Researcher: The target is the regulatory protein RecX from Weissella paramesenteroides: MTLDEKLRFMLLQEYGLSKAIKDNTISDTDLKLIRKSTDNVIIQNEIDNILQNRTHKKVVENVTKYQRVQQLNGFAAARARLQYKNELQALFSSEKYVSDLDKQEIEKTLSR

The starting design is an antibody Fv: VH: QVQLQQSGAELVKPGASVKLSCKASGYTFDDYFHYWVKQRPGQGLEWIGEIWTEYDEINFNEKFKSKATLTVDKSSSTAYMQLSSLTSEDSAVYYCTRTDQGDYWGQGTLVTVSA VL: DIQMTQSPASLSVSVGETVTITCRASENINGMLAWYQQKQGKSPQLLVYAANNLEDGVPSRFSGSGSGTQYSLKINSLQSEDFGSYYCQHAYTDLYTFGGGTKLEIK

Predicted structure:
């Protein structure tokens, strides 16, 4: 990494990256890449906290929508049930940042 | 008394955009999915996409993902579809519909793209 | 994506005859198939949902059947008002594909 790239990364760390993280403007994919690319434990922990919070919000949203669509009829509702079932299963089995409490909620929701 | 009243015919130039409306009455608009169908003259039906009204959540036929934008206005019980970068291939009748208990279609809106 | 192959593309038949229109899905759609009638200049109208359930108000001479990948719409004792176009549509996945259509012409 060149000197200019290091300086730009450091400026992003102090202002741009911290602001982008707080403003929720960086994608989960990019945050995971940044986490993998840095040795800075403070940045790693900040990214982990953000991804954990975003993942919890995804679980709540998918649980709510899955429960709501069970009350609806028709072709689109049937498609949406399958969509949110699959997303909840993926969160349960594959998502690193899903808490144990959220895993329990997913299992409960899918068993209904 | 479920009704879906679509906006009137459109004559537009290539490269322009058009926004079609579909006003719903006789039911609780937010409780349903609404979707759009394209039919070119003398051709079959193509599903464009759907919107889950309560959450503004859209599922598209990938063919139309860059062409169409679906929105709703819950306060007026109206679904909208905007078609962008119009070409002669977009000249068609466009239907809105509600797909659950019963079969309710709008009357269709003719869009003609002509230089 | 699930492909829907509808046949025949057109038919010319007499009043009183029995007509069968078929629709094949490229994979199992678990009976999540609908049939529509469209008369010229009109919006499509649902005839059959979930493969074999007749929509309210549709004459009993219409029936749907099939499972898995193979589905049929049958019209017994064809009437002159039955001419028009017929479409199948699956609703099993996130893409609700229509069949190519069947134009039914009365001799």
């Amino acid at each position: 990494m060149t000197l200019d790239e290091k300086l730009r990364f450091m400026l992003l760390q102090e202002y741009g990256l911290s602001k982008a993280i707080k403003d929720n403007t960086i994608s989960d994919t990019d945050l995971k890449l940044i986490r993998k690319s840095t040795d800075n434990v403070i940045i790693q922990n900040e990214i982990d906290n953000i991804l954990q919070n975003r993942t919890h919000k995804k679980v709540v949203e998918n649980v709510t929508k899955y429960q709501r669509v069970q009350q609806l009829n028709g072709f689109a509702a049937a498609r949406a049930r399958l969509q949110y079932k699959n997303e909840l299963q993926a969160l349960f089995s594959s998502e690193k940042y899903v808490s144990d409490l959220d895993k329990q909620e997913i299992e409960k929701t899918l068993s209904r | 008394q479920v009704q879906l009243q679509q906006s009137g015919a459109e004559l537009v130039k290539p490269g322009a955009s058009v926004k079609l409306s579909c006003k719903a009455s006789g039911y609780t608009f937010d409780d349903y999915f609404h979707y759009w169908v394209k039919q070119r003259p003398g051709q079959g039906l193509e599903w464009i996409g759907e919107i889950w009204t309560e959450y503004d959540e859209i599922n598209f036929n990938e063919k139309f993902k860059s062409k169409a934008t679906l929105t709703v206005d819950k306060s007026s019980s109206t679904a909208y579809m905007q078609l962008s970068s119009l070409t002669s291939e977009d000249s068609a009748v466009y239907y809105c519909t509600r797909t659950d208990q019963g079969d309710y279609w709008g009357q269709g809106t003719l869009v003609t793209v002509s230089a | 994506d699930i492909q829907m192959t509808q046949s025949p593309a057109s038919l010319s038949v007499s009043v009183g005859e029995t007509v069968t229109i078929t629709c094949r899905a490229s994979e199992n759609i678990n009976g999540m198939l609908a049939w529509y009638q469209q008369k010229q200049g009109k919006s499509p109208q649902l005839l059959v949902y979930a493969a074999n359930n007749l929509e309210d108000g549709v004459p009993s001479r219409f029936s749907g059947s099939g499972s898995g990948t193979q589905y049929s719409l049958k019209i017994n004792s064809l009437q002159s008002e039955d001419f028009g176009s017929y479409y199948c549509q699956h609703a099993y996945t996130d893409l609700y594909t229509f069949g190519g259509g069947t134009k039914l012409e009365i001799k």

How does it sit?

Modeller: It has no reliably placed binding mode. All structures and changes in binding here are predictions, not measurements. Numbering runs sequentially along each chain; H: and L: mark the antibody's heavy and light chains, and unprefixed residues are the target's. Each design is compared with the template, the best so far.

Researcher: What does H:Y55F do, in CDR-H2, where the tyrosine has no dependable contacts to go on?

Modeller: It scores above the start and becomes the template. The phenylalanine rests against K65, and a ring without a hydroxyl may better suit the hydrocarbon stem of that lysine.

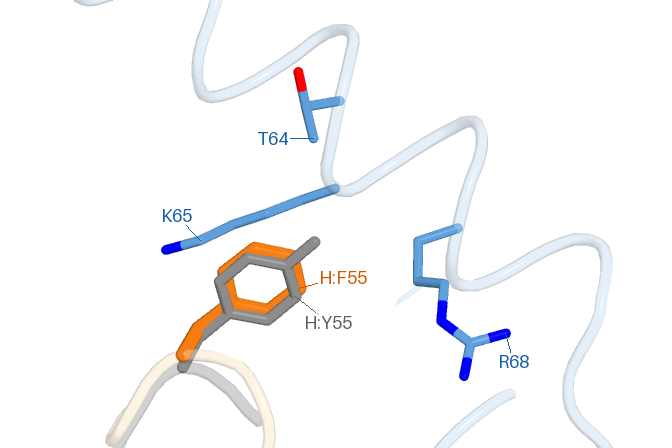
H:Y55F beside T64, K65 and R68, with the old side chain gray, the new one orange and target residues blue. Each close-up shows one of several predicted models, with close polar atoms joined by dashes; the text follows the consensus of the predictions, so the two can differ.

Researcher: H:F33 in CDR-H1 lies against A76, A77 and A80. What about H:F33I?

Modeller: That is expected to reduce affinity sharply, and the pose becomes uncertain. Alanines leave a shallow helix surface, which a flat ring probably covers better than a shorter, branched side chain.

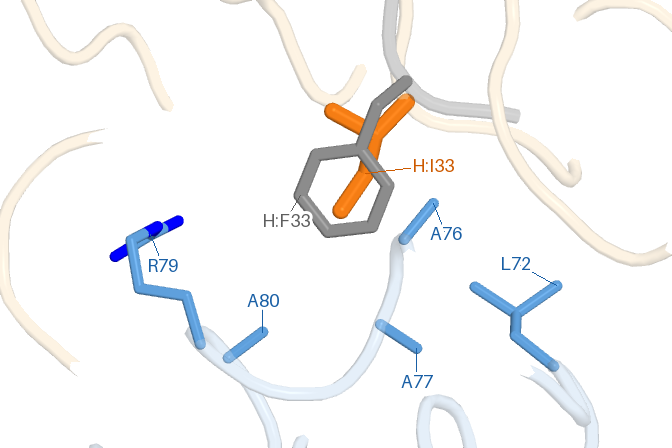
H:F33I with L72, A76, A77, R79 and A80.

Researcher: In CDR-L3, L:A91 touches F75 and L:Y96 hydrogen-bonds to R79. How does L:A91K/L:Y96R fare?

Modeller: Far below the template, with no settled pose. Both replacements bring positive charge near R79 and the nonpolar F75, a likely mismatch, though their effects can't be separated.

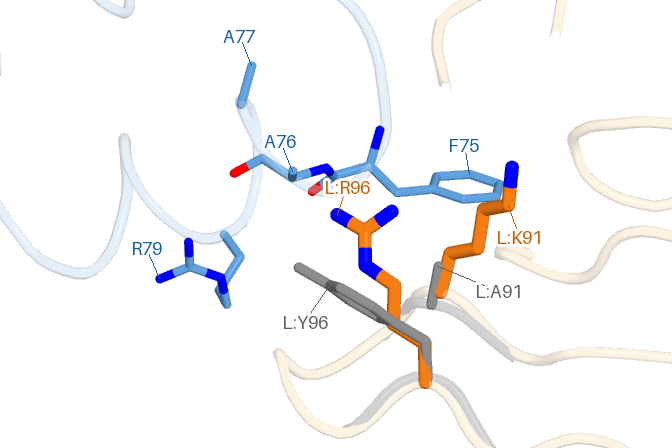
L:A91K/L:Y96R laid onto the earlier pose, with F75, A76, A77 and R79.

Researcher: And L:Y96K alone, replacing that same partner of R79?

Modeller: It too scores far lower and cannot be placed reliably. Lysine can't accept a hydrogen bond from arginine and would probably repel it.

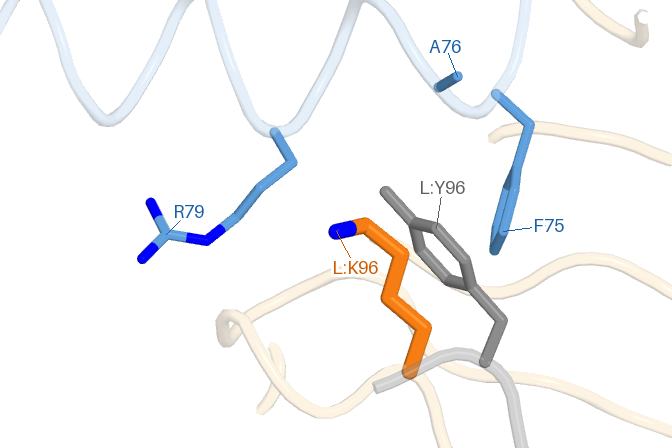
L:Y96K near F75, A76 and R79.

Researcher: What about L:A91G, removing the methyl group that touches F75?

Modeller: This is expected to enhance affinity greatly, and it becomes the template. Glycine only grazes F75, but H:Y32 and H:F33 now reach L72, and H:Y35 hydrogen-bonds to the backbone of A76, while H:F33 leaves A77. The extra room or flexibility seems to let the target settle differently against the heavy chain.

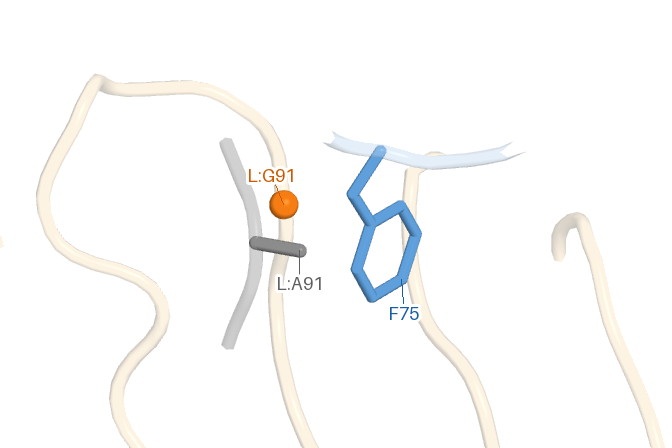
L:A91G beside F75.

Researcher: H:F33 now meets L72 and A76, and H:N59 in CDR-H2 brushes R79. What follows from H:F33Y/H:N59S?

Modeller: The design scores far below the template and loses its defined pose. A hydroxyl may be unwelcome on that nonpolar patch, but the serine could also contribute.

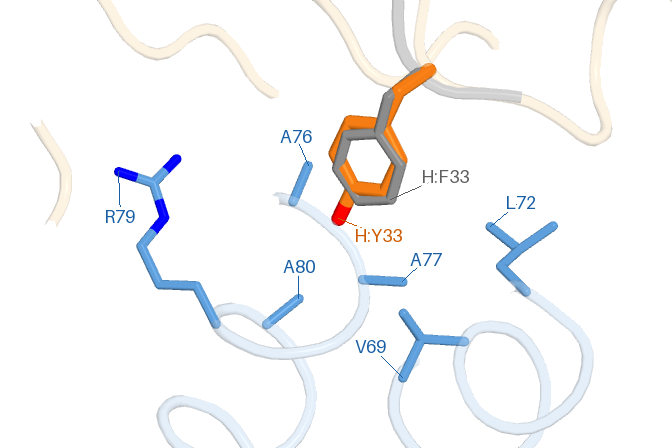
H:F33Y with V69, L72, A76, A77, R79 and A80.

Researcher: And H:F33Y/L:M32S, which also replaces a CDR-L1 methionine lying against F75?

Modeller: A large drop in affinity is expected. The tyrosine keeps A76 but not L72, the serine hardly reaches F75, and H:W52 loses K65. New contacts form, from H:D100 to the G74 backbone and from L:Y49 to N73, but apparently don't make up for the lost nonpolar packing. Neither replacement is isolated.

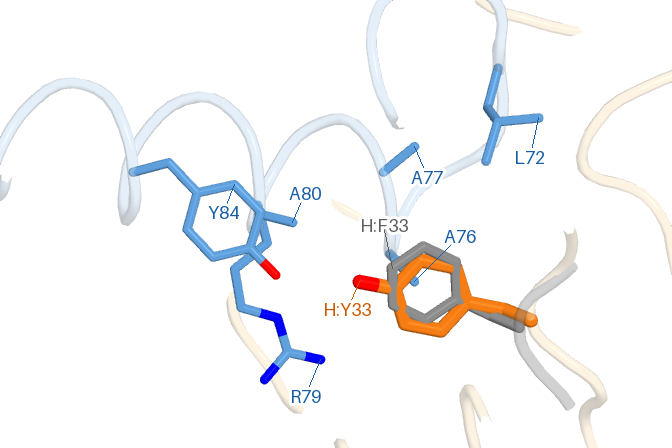
H:F33Y with L72, A76, A77, R79, A80 and Y84.

Researcher: H:F55 rests against K65. What happens with the reversal, H:F55Y?

Modeller: It scores far lower. Tyrosine still touches K65, so the contacts don't explain the gap. Both comparisons favor phenylalanine, perhaps because the hydroxyl sheds water without finding a partner.

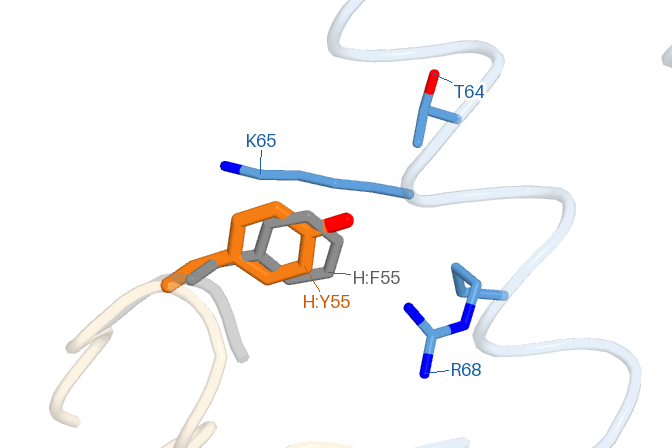
H:F55Y beside T64, K65 and R68.

Researcher: L:G91 only grazes F75. What does L:G91F do?

Modeller: It is expected to reduce affinity. The ring does meet F75, while H:F33 regains A77 and L:Y96 leans on R79. However, the L72 contacts and the H:Y35 hydrogen bond that came with glycine disappear, suggesting that a side chain here shifts the whole fit.

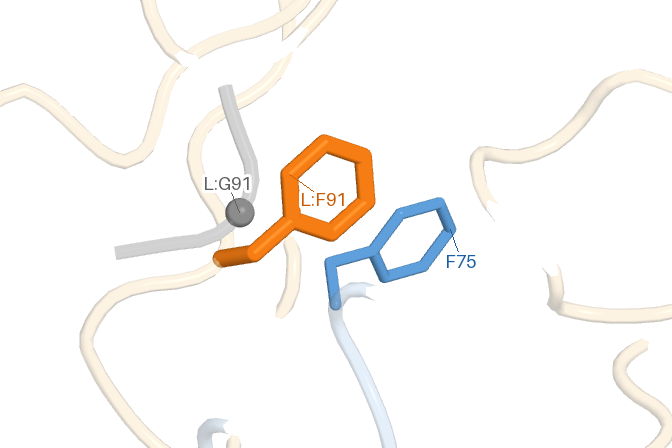
L:G91F beside F75.

Researcher: H:Y35 in CDR-H1 touches A76 and bonds to its backbone; H:W52 in CDR-H2 contacts K65, V69 and Y84. What about H:Y35G/H:W52Y?

Modeller: The pair scores above the template and replaces it. Glycine makes no lasting contact, but H:Y52 hydrogen-bonds to the V69 backbone and nestles against V69, L72 and Y84, and H:F33 gains V69. Smaller residues may allow a closer fit there, though neither can be credited alone.

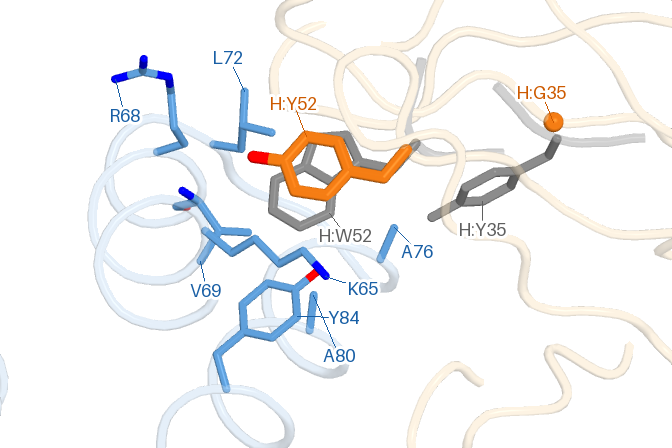
H:Y35G/H:W52Y with K65, R68, V69, L72, A76, A80 and Y84.

Researcher: H:T99 in CDR-H3 skims N73, as L:G91 does F75. How does H:T99S/L:G91A compare?

Modeller: It falls far below the template. The serine brushes A76, alanine meets F75 and A76, and L:Y96 gains A76. Yet H:Y52 loses L72, H:N59 loses R79 and L:Q89 loses F75. This fits the earlier preference for glycine at L:91, although the serine may share responsibility.

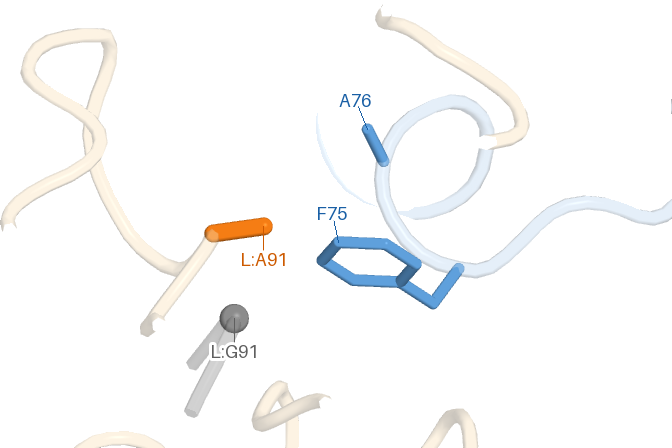
L:G91A beside F75 and A76.

Researcher: And L:G91D, at that same light touch with F75?

Modeller: Affinity is expected to drop steeply, and no dependable pose remains. Aspartate probably both takes up room and buries a charge beside a nonpolar ring.

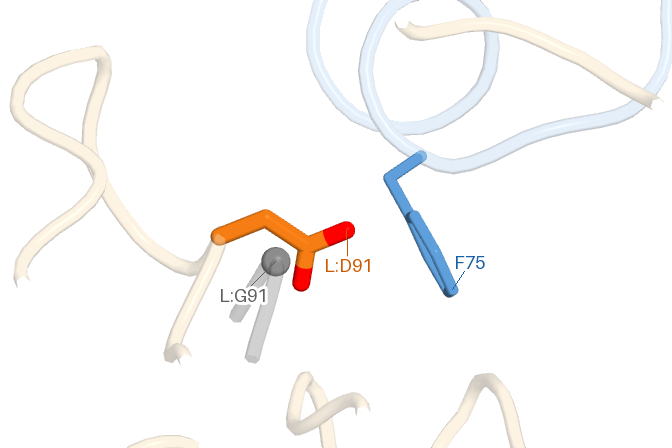
L:G91D beside F75.

Researcher: L:Q89 in CDR-L3 also lies against F75. What about L:Q89Y?

Modeller: That scores much lower. Tyrosine keeps the F75 contact, but H:F33 loses V69 and L:D94 loses R79. The larger side chain may nudge the target out of position.

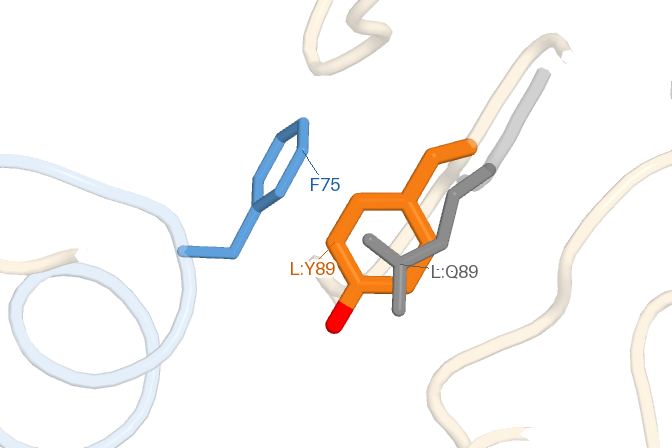
L:Q89Y beside F75.

Researcher: H:E54 in CDR-H2 forms a salt bridge with R68, while L:Y96 touches F75 and bonds to R79. What does H:E54Y/L:Y96T give?

Modeller: A design expected to reduce affinity greatly. H:Y54 lies against R68, whose salt bridge passes to H:D31. Threonine keeps the R79 bond but not F75. H:F33 gains A77 and H:W47 gains R79, while H:N59 and L:D94 lose R79. The missing glutamate, the missing ring or both could be responsible.

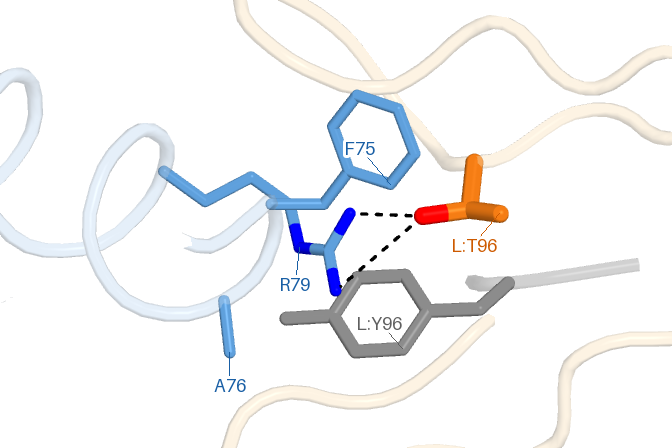
L:Y96T near F75, A76 and R79.

Researcher: H:E57 in CDR-H2 makes a salt bridge with K65, and both touches and hydrogen-bonds to Y84. What about H:E57H?

Modeller: It scores far below the template, and its placement is uncertain. Histidine lacks the negative charge that pairs with K65 and probably cannot serve both partners as glutamate does.

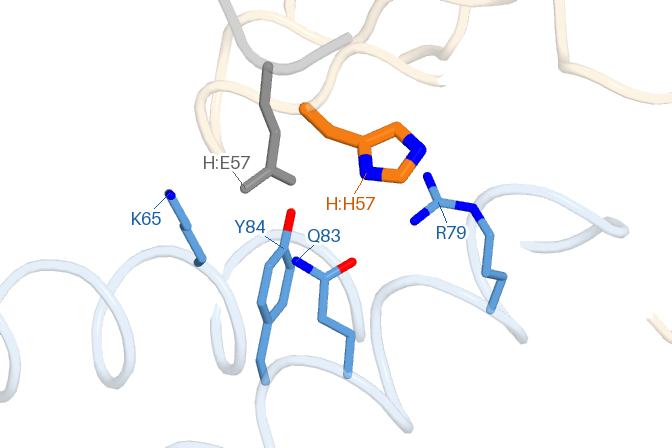
H:E57H laid onto the earlier pose, with K65, R79, Q83 and Y84.

Researcher: H:F33 covers V69, L72, A76 and A80, and H:Q101 in CDR-H3 touches N73. How does H:F33I/H:Q101N do?

Modeller: A large loss of affinity is expected, with no settled pose. Isoleucine alone had that effect earlier, so it may be enough here; the effect of the shorter asparagine is unknown.

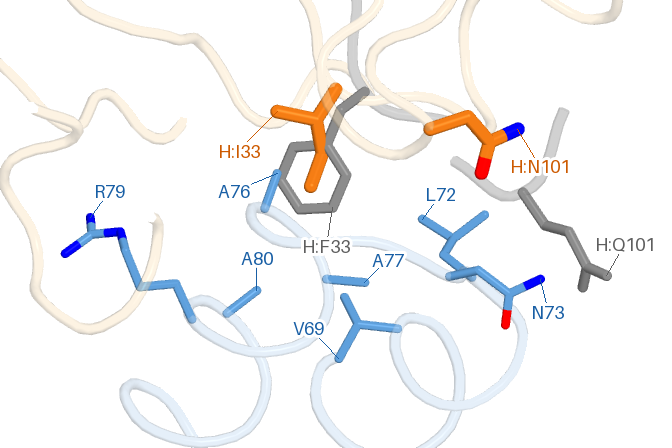
H:F33I/H:Q101N with V69, L72, N73, A76, A77, R79 and A80.

Researcher: Which design comes out best overall?

Modeller: The one carrying H:Y35G/H:W52Y/H:Y55F/L:A91G. It scores far above the start, although its predicted interface is only moderately confident.

Its sequence is: VH: QVQLQQSGAELVKPGASVKLSCKASGYTFDDYFHGWVKQRPGQGLEWIGEIYTEFDEINFNEKFKSKATLTVDKSSSTAYMQLSSLTSEDSAVYYCTRTDQGDYWGQGTLVTVSA VL: DIQMTQSPASLSVSVGETVTITCRASENINGMLAWYQQKQGKSPQLLVYAANNLEDGVPSRFSGSGSGTQYSLKINSLQSEDFGSYYCQHGYTDLYTFGGGTKLEIK

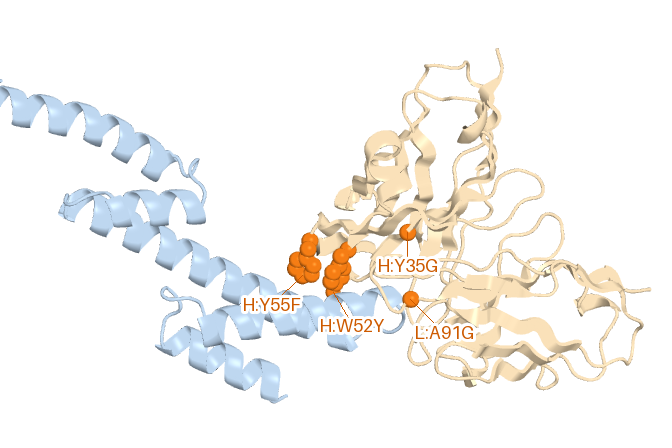
The final complex, with the target pale blue, the binder pale orange and side chains that differ from the start as orange spheres.

Researcher: What does this target want from a binder?

Modeller: The predictions favor aromatic rings over its nonpolar helical surface and the loop residue L72. H:F33 covers V69, L72, A76 and A80, helped at L72 by H:Y32. H:Y52, introduced together with H:G35, adds packing and a backbone hydrogen bond. Against T64, K65 and R68, H:55 does better as phenylalanine than as tyrosine.

The basic residues are met by acids: H:E57 pairs with K65, H:E54 with R68 and H:E50 with R79. Of these, only H:E57 is replaced on its own, and losing it is predicted to be costly.

F75 sits among L:M32, L:A34, L:Q89 and L:Y96, whose tyrosine also bonds to R79. Beside it, the predictions favor glycine at L:91, apparently for the room it leaves.

They disfavor positive charge at L:96, any tested side chain at L:91, a bulky ring at L:89 and isoleucine at H:33. Designs with tyrosine at H:33 also score lower, though always with another replacement. A new local contact is worth little when it disturbs the fit elsewhere.